Client: The target is a carboxymuconolactone decarboxylase-like domain-containing protein from leotiomyceta.

Target sequence: MAAQGPSEQDAVALFEDVQKKFPHNTLGDDKWYMVVLSAIVGVEPEHAVSLYSYLLKKPEFSTSESRQTLIRRLREALVKNVALQGVCKPLEALFSIAKIERPEDKDYSCSREHWQAGLQNRARGEKWLNTIYEGNLSTATDQFAAHRDFDFISREITYGFYLSDHSIISPLETELVTLSGIMIQNLPLETAWHLRGTRRVGVSKEDVELVQQCVEMVAAFAGARLHKIPRVADIEHEV

Starting minibinder sequence: STREERREKRREKAYKVALKKHDALFESSQARLREVKAKGLGKEERKAEKQQVWDDEDAIFDQIYADFEAAAAQ

Structure prediction before any mutation:
């Protein structure tokens, strides 16, 4: 790269601007950075540490326990993003954070420590698929008829092991992370699916639009264009 | 190839039965959710009917899993 990427000052400006746009009154104060993290991983993964550093300055993260809770939440968003964007970008983001973690803030927990492949894992994944897609999944699965590995991976791995774990972040937060991580990749089909999924888990049409604008701010920060993605207004009739 | 082998074969058979029933449940729930949408219900009525589909799905899955455990333990 001949020029430097975005600066730390650019990242702080982004975080300030996202917070002004984000619908805190309806979604709370603790979800804007989940959206930003999921999006920033796709385009500037090393700036995950910029977000972590920014958050650590806030009074709600003044104790080691609160910082460990934050680390668990950020890590879970990154884990879910392995299924969405591949392992390399989330791992880059994770290592950038890990380099500056305070020794007392390190968290050694694993939410999936006792999870196993099998009927219960499959059922969790398929239940989450039904929540997100409701009666509309068969349209996508008919396309998998000759590509059965993708149907298997979707049910067992993507939805089973990655997306159905709601022990750290909620179903609503999971869908915000999912939507943001897909949207930043400029993917029209999958963005439409998860715009509808975000509506179905209880996020209003107005709030989904604001979340998309927040992801577009992250794209602009990175010099990426999201010209192919739909808006929630375009697909609301299918919710 | 004795008692242990027969036990493993029964468990494998029980798992295949449970998986087939679960796949059918999943497809049935999908069909029910499409029917709910097709009714053109008001917001609260649609929410209630979707919840009924999910509650029924949970109950049926619990029975499928219980039947699997019982068959696998024989």
């Amino acid at each position: 790269m001949a020029a430097q990427g975005p600066s730390e000052q650019d990242a702080v400006a982004l975080f300030e601007d996202v917070q002004k746009k984000f619908p805190h009154n309806t979604l709370g104060d603790d979800k804007w950075y989940m959206v930003v993290l999921s999006a920033i991983v796709g385009v500037e993964p090393e700036h995950a540490v910029s977000l972590y550093s920014y958050l650590l300055k806030k009074p709600e993260f003044s104790t080691s326990e609160s910082r460990q809770t934050l680390i668990r939440r950020l890590r879970e968003a990154l884990v879910k993003n392995v299924a969405l964007q591949g392992v390399c970008k989330p791992l880059e983001a994770l290592f950038s954070i890990a380099k500056i973690e305070r020794p007392e803030d390190k968290d050694y927990s694993c939410s999936r420590e006792h999870w196993q492949a099998g009927l219960q894992n499959r059922a969790r994944g398929e239940k989450w698929l039904n929540t997100i897609y409701e009666g509309n999944l068969s349209t996508a699965t008919d396309q998998f008829a000759a590509h059965r590995d993708f149907d298997f991976i979707s049910r067992e791995i993507t939805y089973g092991f990655y997306l159905s774990d709601h022990s750290i972040i909620s179903p609503l937060e999971t869908e915000l992370v999912t939507l943001s991580g897909i949207m930043i990749q400029n993917l029209p089909l999958e963005t439409a699916w998860h715009l509808r999924g975000t509506r179905r888990v209880g996020v209003s049409k107005e709030d989904v639009e604001l979340v998309q604008q927040c992801v577009e701010m992250v794209a602009a920060f990175a010099g990426a264009r999201l010209h192919k993605i739909p808006r929630v207004a375009d697909i609301e009739h299918e919710v | 190839s004795t008692r242990e082998e027969r036990r493993e074969k029964r468990r494998e058979k029980a798992y295949k039965v449970a998986l087939k029933k679960h796949d059918a449940l999943f497809e049935s729930s999908q069909a029910r959710l499409r029917e709910v949408k097709a009714k053109g219900l008001g917001k609260e009525e649609r929410k209630a009917e979707k919840q009924q589909v999910w509650d029924d799905e949970d109950a049926i899955f619990d029975q499928i899993y219980a039947d699997f455990e019982a068959a696998a333990a024989q």

Consultant: Every structure and binding change here is predicted by a computational model rather than measured.

Client: The first mutant is R34I, in the binder's first helix. The starting design has no reliable placement on the target, so Arg34 has no assignable contacts. Does R34I leave predicted affinity intact?

Consultant: Yes, predicted affinity is about the same, and the starting design remains the current lead. Ile34 rests against target Gly135, but that contact brings no evident advantage.

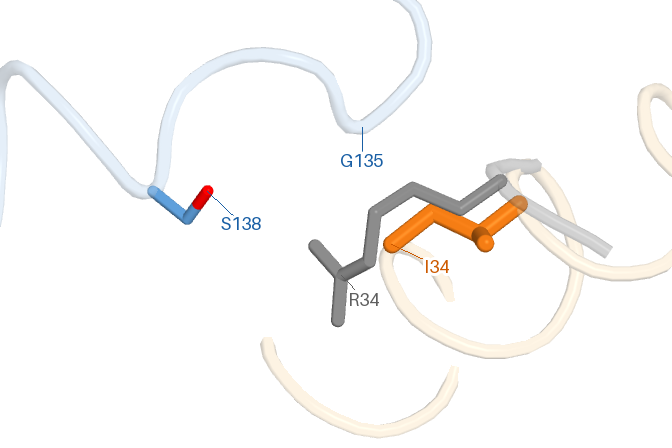
R34I is shown near target Gly135 and Ser138, with the old side chain gray, the new one orange and target residues blue. Each close-up shows one of several predicted models, with close polar atoms joined by dashes; only those that persist from model to model count as bonds in the text.

Client: Next door, binder Leu33 also lacks defined contacts. Is L33M predicted to be the better binder?

Consultant: No, it is predicted to be comparable. Methionine is longer and more flexible, but the binder's placement stays uncertain.

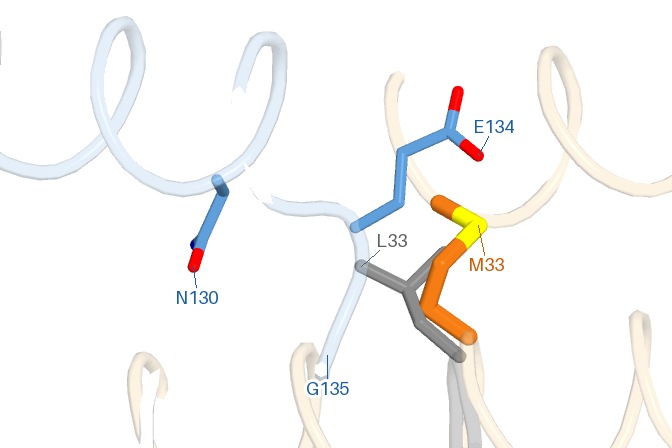
L33M is shown with target Asn130, Glu134 and Gly135.

Client: Tyr65, in the binder's second helix, has no established partner either. Does Y65F give the target a stronger partner?

Consultant: No, an equivalent one in the model. Removing the hydroxyl leaves the complex unresolved.

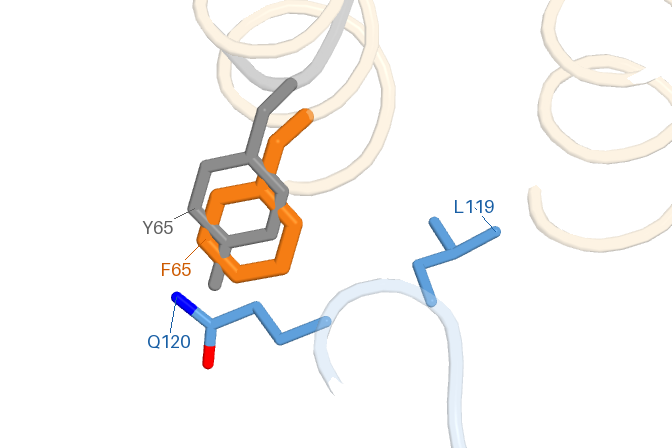
Y65F is shown with target Leu119 and Gln120.

Client: Back at binder Leu33, is binding enhanced by L33V?

Consultant: No, predicted binding is essentially unaltered. The smaller, branched valine yields no dependable arrangement either.

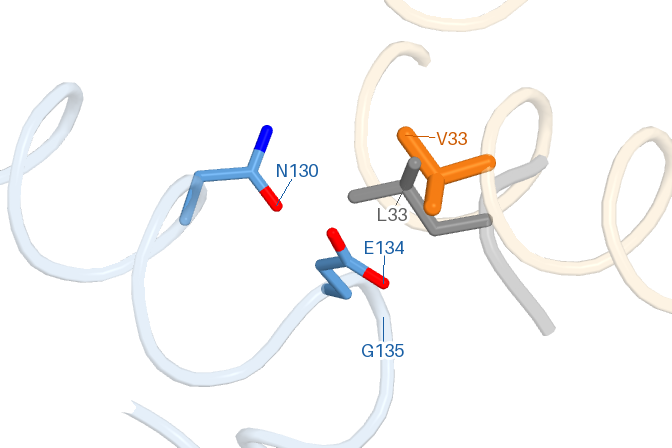
L33V is shown with target Asn130, Glu134 and Gly135.

Client: Ala18, in the binder's first helix, likewise has no known contacts. Does A18R leave affinity intact?

Consultant: No, predicted affinity drops. Arginine adds bulk and positive charge, but without a trustworthy structure, contacts cannot explain the loss.

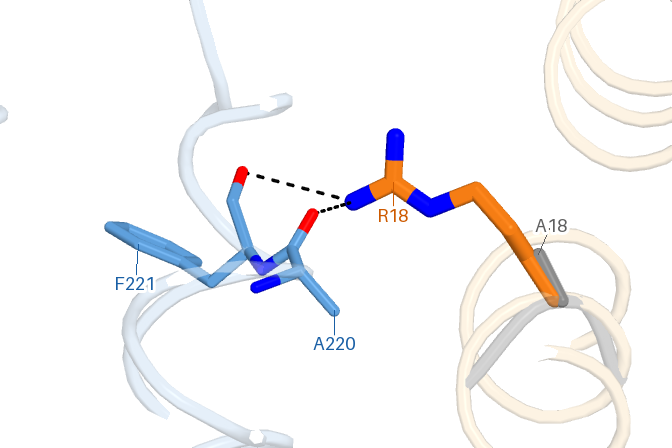
A18R is shown near target Ala220 and Phe221, with the old binder laid onto the new pose.

Client: R34S puts a short polar side chain at binder Arg34, whose contacts remain undefined. Is this mutant predicted to bind better?

Consultant: No, it is predicted to be comparable, and its placement is uncertain too. The starting design is still the current lead.

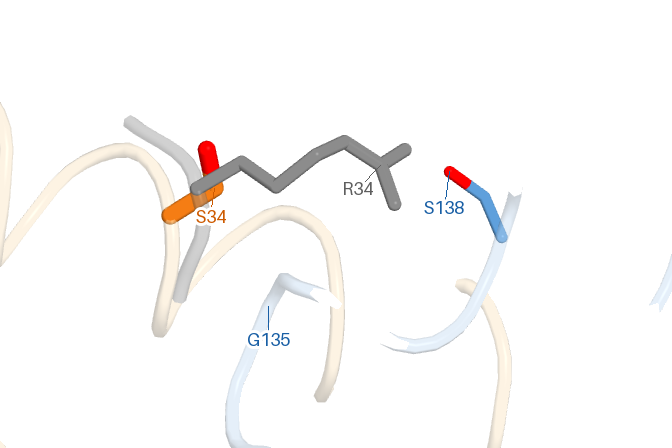
R34S is shown with target Gly135 and Ser138.

Client: L33Y puts an aromatic ring at binder Leu33, still without assigned contacts. Does that give the target a stronger partner?

Consultant: Yes, a far stronger one by prediction, and L33Y becomes the current lead. The binder now has a defined placement, with Tyr33 lying against target Asn130 and Glu134. The broad ring probably supplies a contact surface that leucine, methionine and valine cannot, and its hydroxyl may suit these polar surroundings.

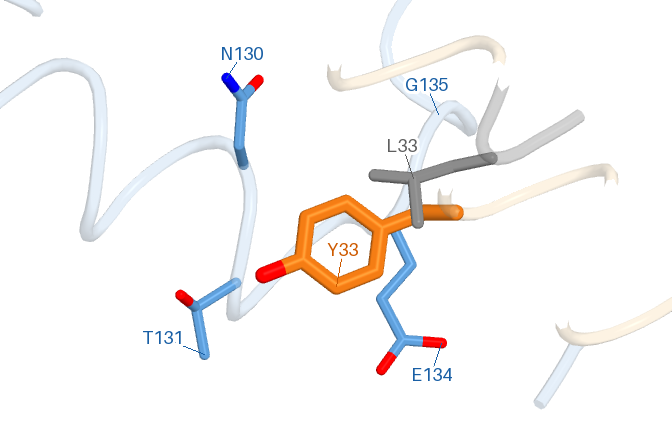
L33Y is shown with target Asn130, Thr131, Glu134 and Gly135.

Client: In this lead, Glu57 on the binder's second helix touches target Lys127 and hydrogen-bonds to Asn130. Is binding enhanced by E57F?

Consultant: No, predicted binding is greatly diminished. Phe57 contacts target Glu126 and Lys127, while binder Phe61 shifts from Lys127 to Leu119. The likely cost is losing the hydrogen bond to Asn130, along with a negative charge beside a lysine. Glu57 stays.

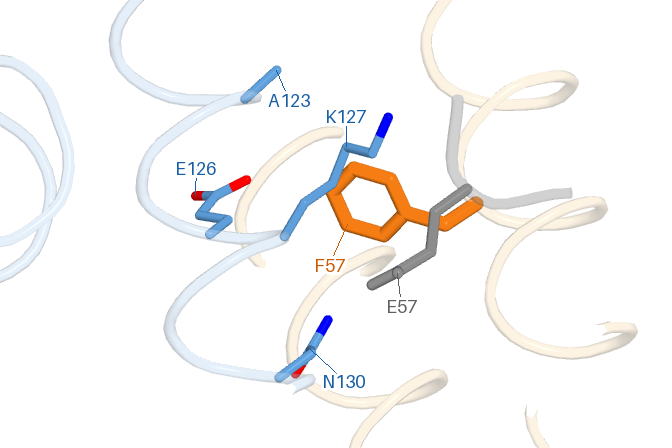
E57F is shown with target Ala123, Glu126, Lys127 and Asn130.

Client: His22, in the binder's first helix, contacts target Leu119, Arg122, Ala123 and Glu126, hydrogen-bonding to the last. Does H22T leave affinity intact?

Consultant: Predicted affinity actually increases, so H22T joins L33Y in the current lead. Thr22 only grazes Leu119 and Ala123, but other contacts change. Binder Tyr15 gains target Gly118, binder Phe26 trades Leu129 and Asn130 for Ala123 and Lys127, and binder Asp23 loses its salt bridge to Arg155. The smaller residue may let the helix settle more favorably, outweighing the lost contacts.

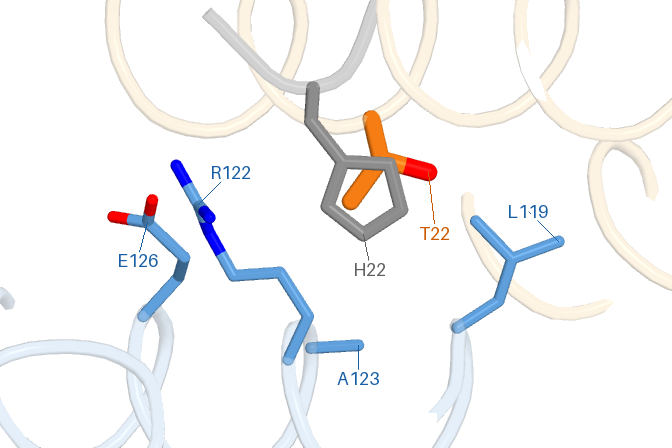
H22T is shown with target Leu119, Arg122, Ala123 and Glu126.

Client: With Thr22 present, binder Glu57 still hydrogen-bonds to target Asn130. Is E57F predicted to be the better binder in this background?

Consultant: No, it is predicted to be worse. Phe57 meets target Ala123 and Lys127, while binder Phe26 leaves those residues for Asn130 and Arg155 and loses its backbone hydrogen bond to Asn130. The new ring may displace Phe26, and again it cannot replace glutamate's hydrogen bond.

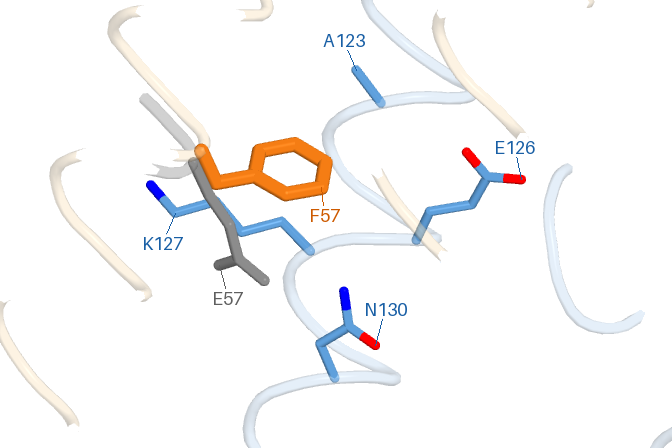
E57F is shown with target Ala123, Glu126, Lys127 and Asn130.

Client: Binder Arg34 now lies against Gly135 in a target loop and hydrogen-bonds to its backbone. Does R34S make a stronger partner than the current lead?

Consultant: No, the model gives an equivalent one, so Arg34 stays. Ser34 makes only glancing contact with Gly135, suggesting that arginine's hydrogen bond adds little net benefit.

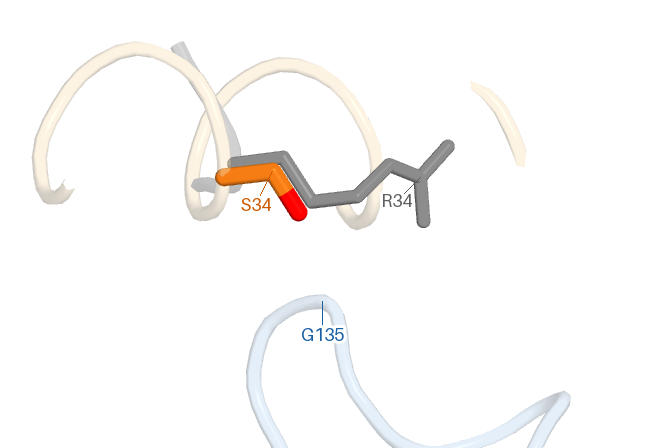
R34S is shown with target Gly135.

Client: Binder Tyr33 sits against target Asn130 and Glu134. Is binding enhanced by Y33N?

Consultant: No, predicted binding is sharply diminished. Asn33 keeps contact with Glu134 but not Asn130. Binder Trp54 also loses a backbone hydrogen bond with target Lys127, and binder Lys37 approaches the similarly charged target Arg200. Polarity alone seems insufficient here: like the aliphatic residues, asparagine lacks tyrosine's broad ring.

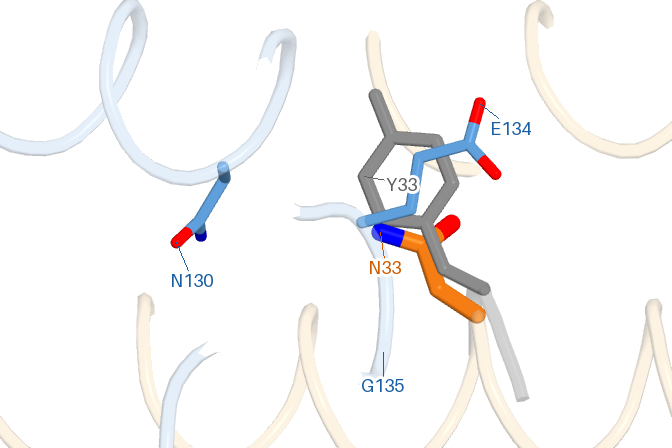
Y33N is shown with target Asn130, Glu134 and Gly135.

Client: Binder Ala18 now touches target Leu119. Does A18G, which removes its methyl group, leave affinity intact?

Consultant: Predicted affinity in fact rises, and the current lead now carries A18G, H22T and L33Y. Gly18 only brushes Leu119, and no new contact explains the gain. Glycine usually destabilizes helices, so extra room near Leu119 may be compensating. That would fit the earlier loss with bulky arginine, though it remains an inference.

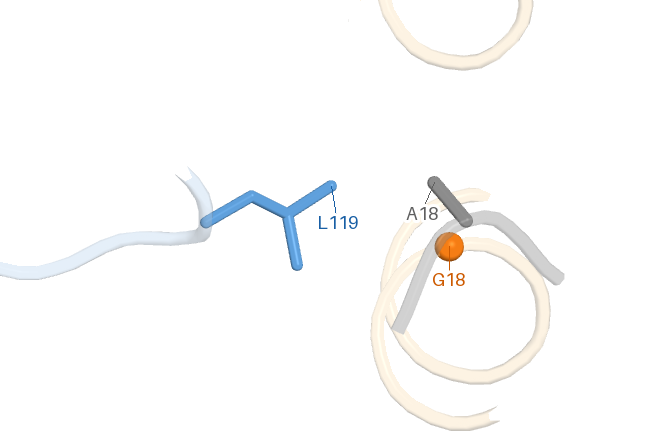
A18G is shown with target Leu119.

Client: Lys50, in the binder's second helix, forms a salt bridge with target Glu134. Is K50D predicted to be the better binder?

Consultant: No, it is predicted to be far worse, and the binder can no longer be placed reliably. Reversing the charge probably turns attraction to Glu134 into repulsion, and aspartate also lacks lysine's reach.

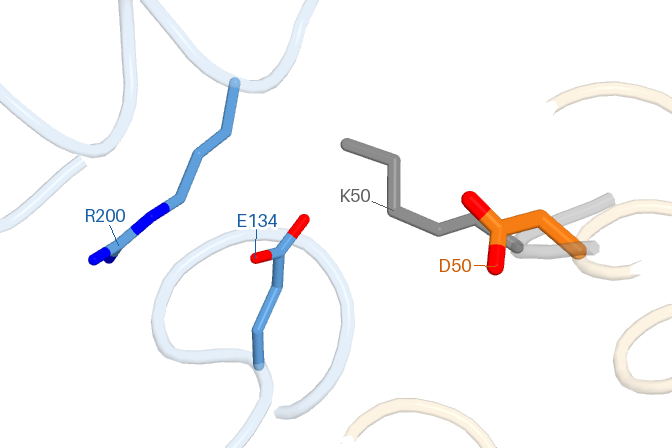
K50D is shown with target Glu134 and Arg200.

Client: One helical turn away, binder Arg46 makes marginal contact with target Val239. Does R46Q give the target a stronger partner?

Consultant: No, an equivalent one is predicted, so the substitution is not kept. Gln46 has no persistent target contact, and binder Tyr33 loses contact with Asn130 without evident cost. Position 46 appears peripheral, and tyrosine's value probably goes beyond that one contact.

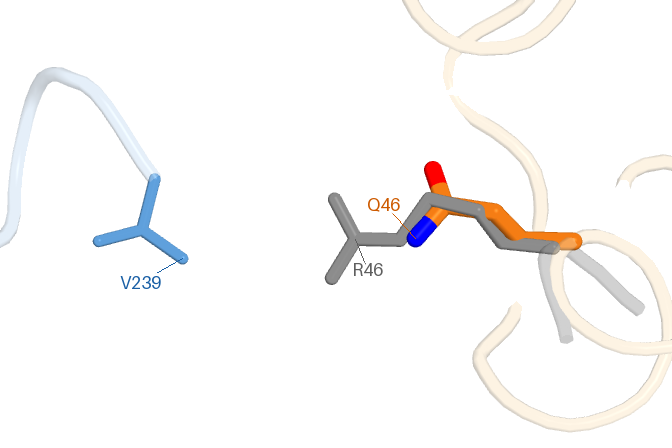
R46Q is shown with target Val239.

Client: Phe26, in the binder's first helix, nestles against target Ala123, Glu126 and Lys127 and has a backbone hydrogen bond with Asn130. Is binding enhanced by F26H?

Consultant: No, modelled binding is diminished. His26 keeps that bond and adds hydrogen bonds to target Asn130, Arg155 and the Glu126 backbone, but leaves Ala123 and Lys127. Binder Gln30 loses its hydrogen bond to Asn130, while binder Trp54 and Glu57 lose their backbone hydrogen bond and salt bridge, respectively, with Lys127. The new polar bonds apparently do not repay the lost hydrophobic contact and the disturbed neighbors.

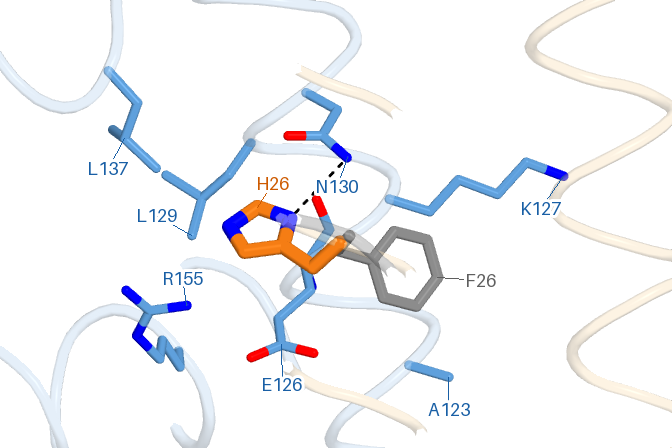
F26H is shown with target residues including Ala123, Glu126, Lys127, Asn130 and Arg155.

Client: Phe61, in the binder's second helix, covers target Leu119, Gln120 and Ala123. Does F61L leave affinity intact?

Consultant: No, predicted affinity drops. Leu61 only skims Ala123 and Lys127. Binder Thr22 loses contact with Ala123, and binder Asp23 loses a salt bridge to Arg122. Some contacts appear, including binder Trp54 against target Trp128, but leucine seems too small to cover the ring's patch.

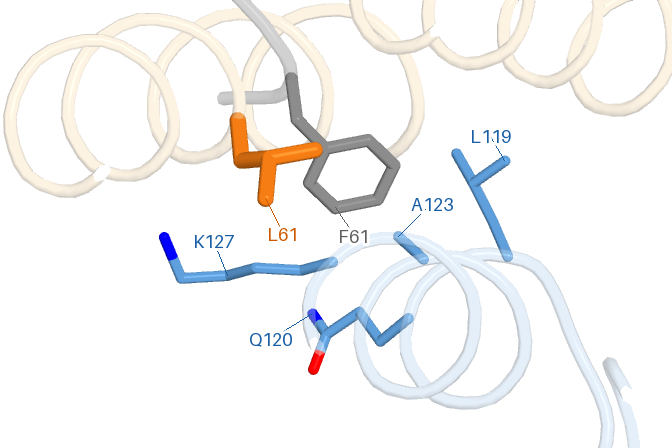
F61L is shown with target Leu119, Gln120, Ala123 and Lys127.

Client: Gln30, in the binder's first helix, hydrogen-bonds to target Asn130 and touches Leu137. Is Q30T predicted to be the better binder?

Consultant: No, it is predicted to be worse. Thr30 keeps the hydrogen bond but contacts target Gly135 instead of Leu137. Glutamine's length probably lets it reach Asn130 and Leu137 together.

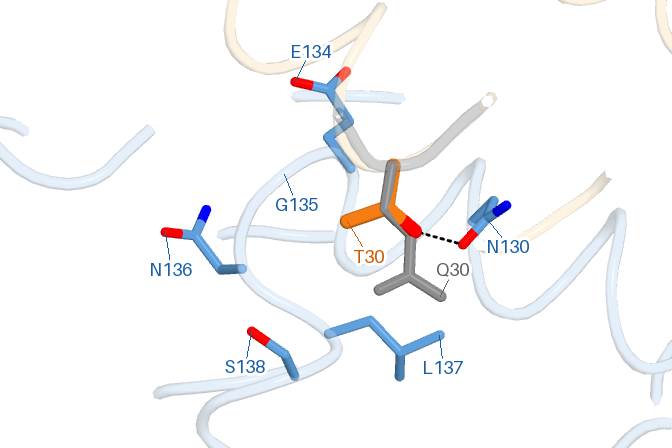
Q30T is shown with target residues including Asn130, Gly135 and Leu137.

Client: Which design is best overall?

Consultant: The one carrying A18G, H22T and L33Y. It is predicted to bind far better than the starting design, with a confidently modelled interface.

Final sequence: STREERREKRREKAYKVGLKKTDALFESSQARYREVKAKGLGKEERKAEKQQVWDDEDAIFDQIYADFEAAAAQ

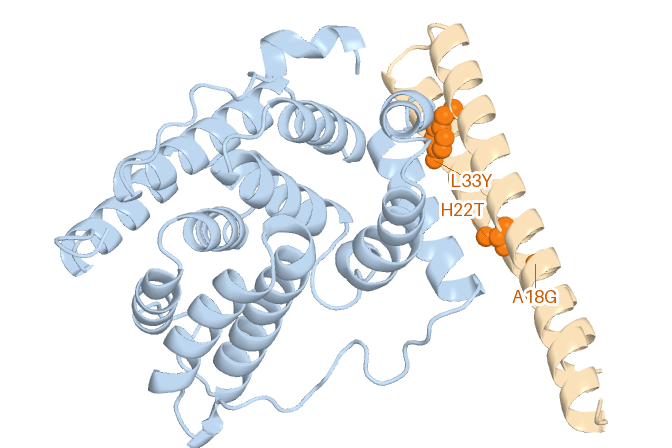
The final complex is shown with the target pale blue, the binder pale orange and side chains that differ from the start as orange spheres.

Client: What does this target want from a binder?

Consultant: The predictions favor aromatic side chains along the target helix from Leu119 to Asn130 and the loop beyond. Binder Tyr33, against Asn130 and Glu134, has the clearest support, while Phe26 and Phe61 cover the surface around Ala123. Binder Tyr15, Leu19, Tyr65 and Phe68 also surround target Leu119, and Trp54 and Asp58 engage target Lys127, though their individual contributions to this interface are untested.

They also favor matched polar partners on the binder: a positive Lys50 facing target Glu134, a negative Glu57 facing Lys127 and Asn130, and a long, neutral Gln30 spanning Asn130 and Leu137. Binder positions 18 and 22 do best with small residues, while 34 and 46 tolerate the substitutions tried.

The predictions argue against bulk at 18 or 22, a negative charge at 50, a hydrophobic ring at 57, a shorter side chain at 30, and trading the rings at 26, 33 or 61 for smaller side chains, even when new hydrogen bonds appear.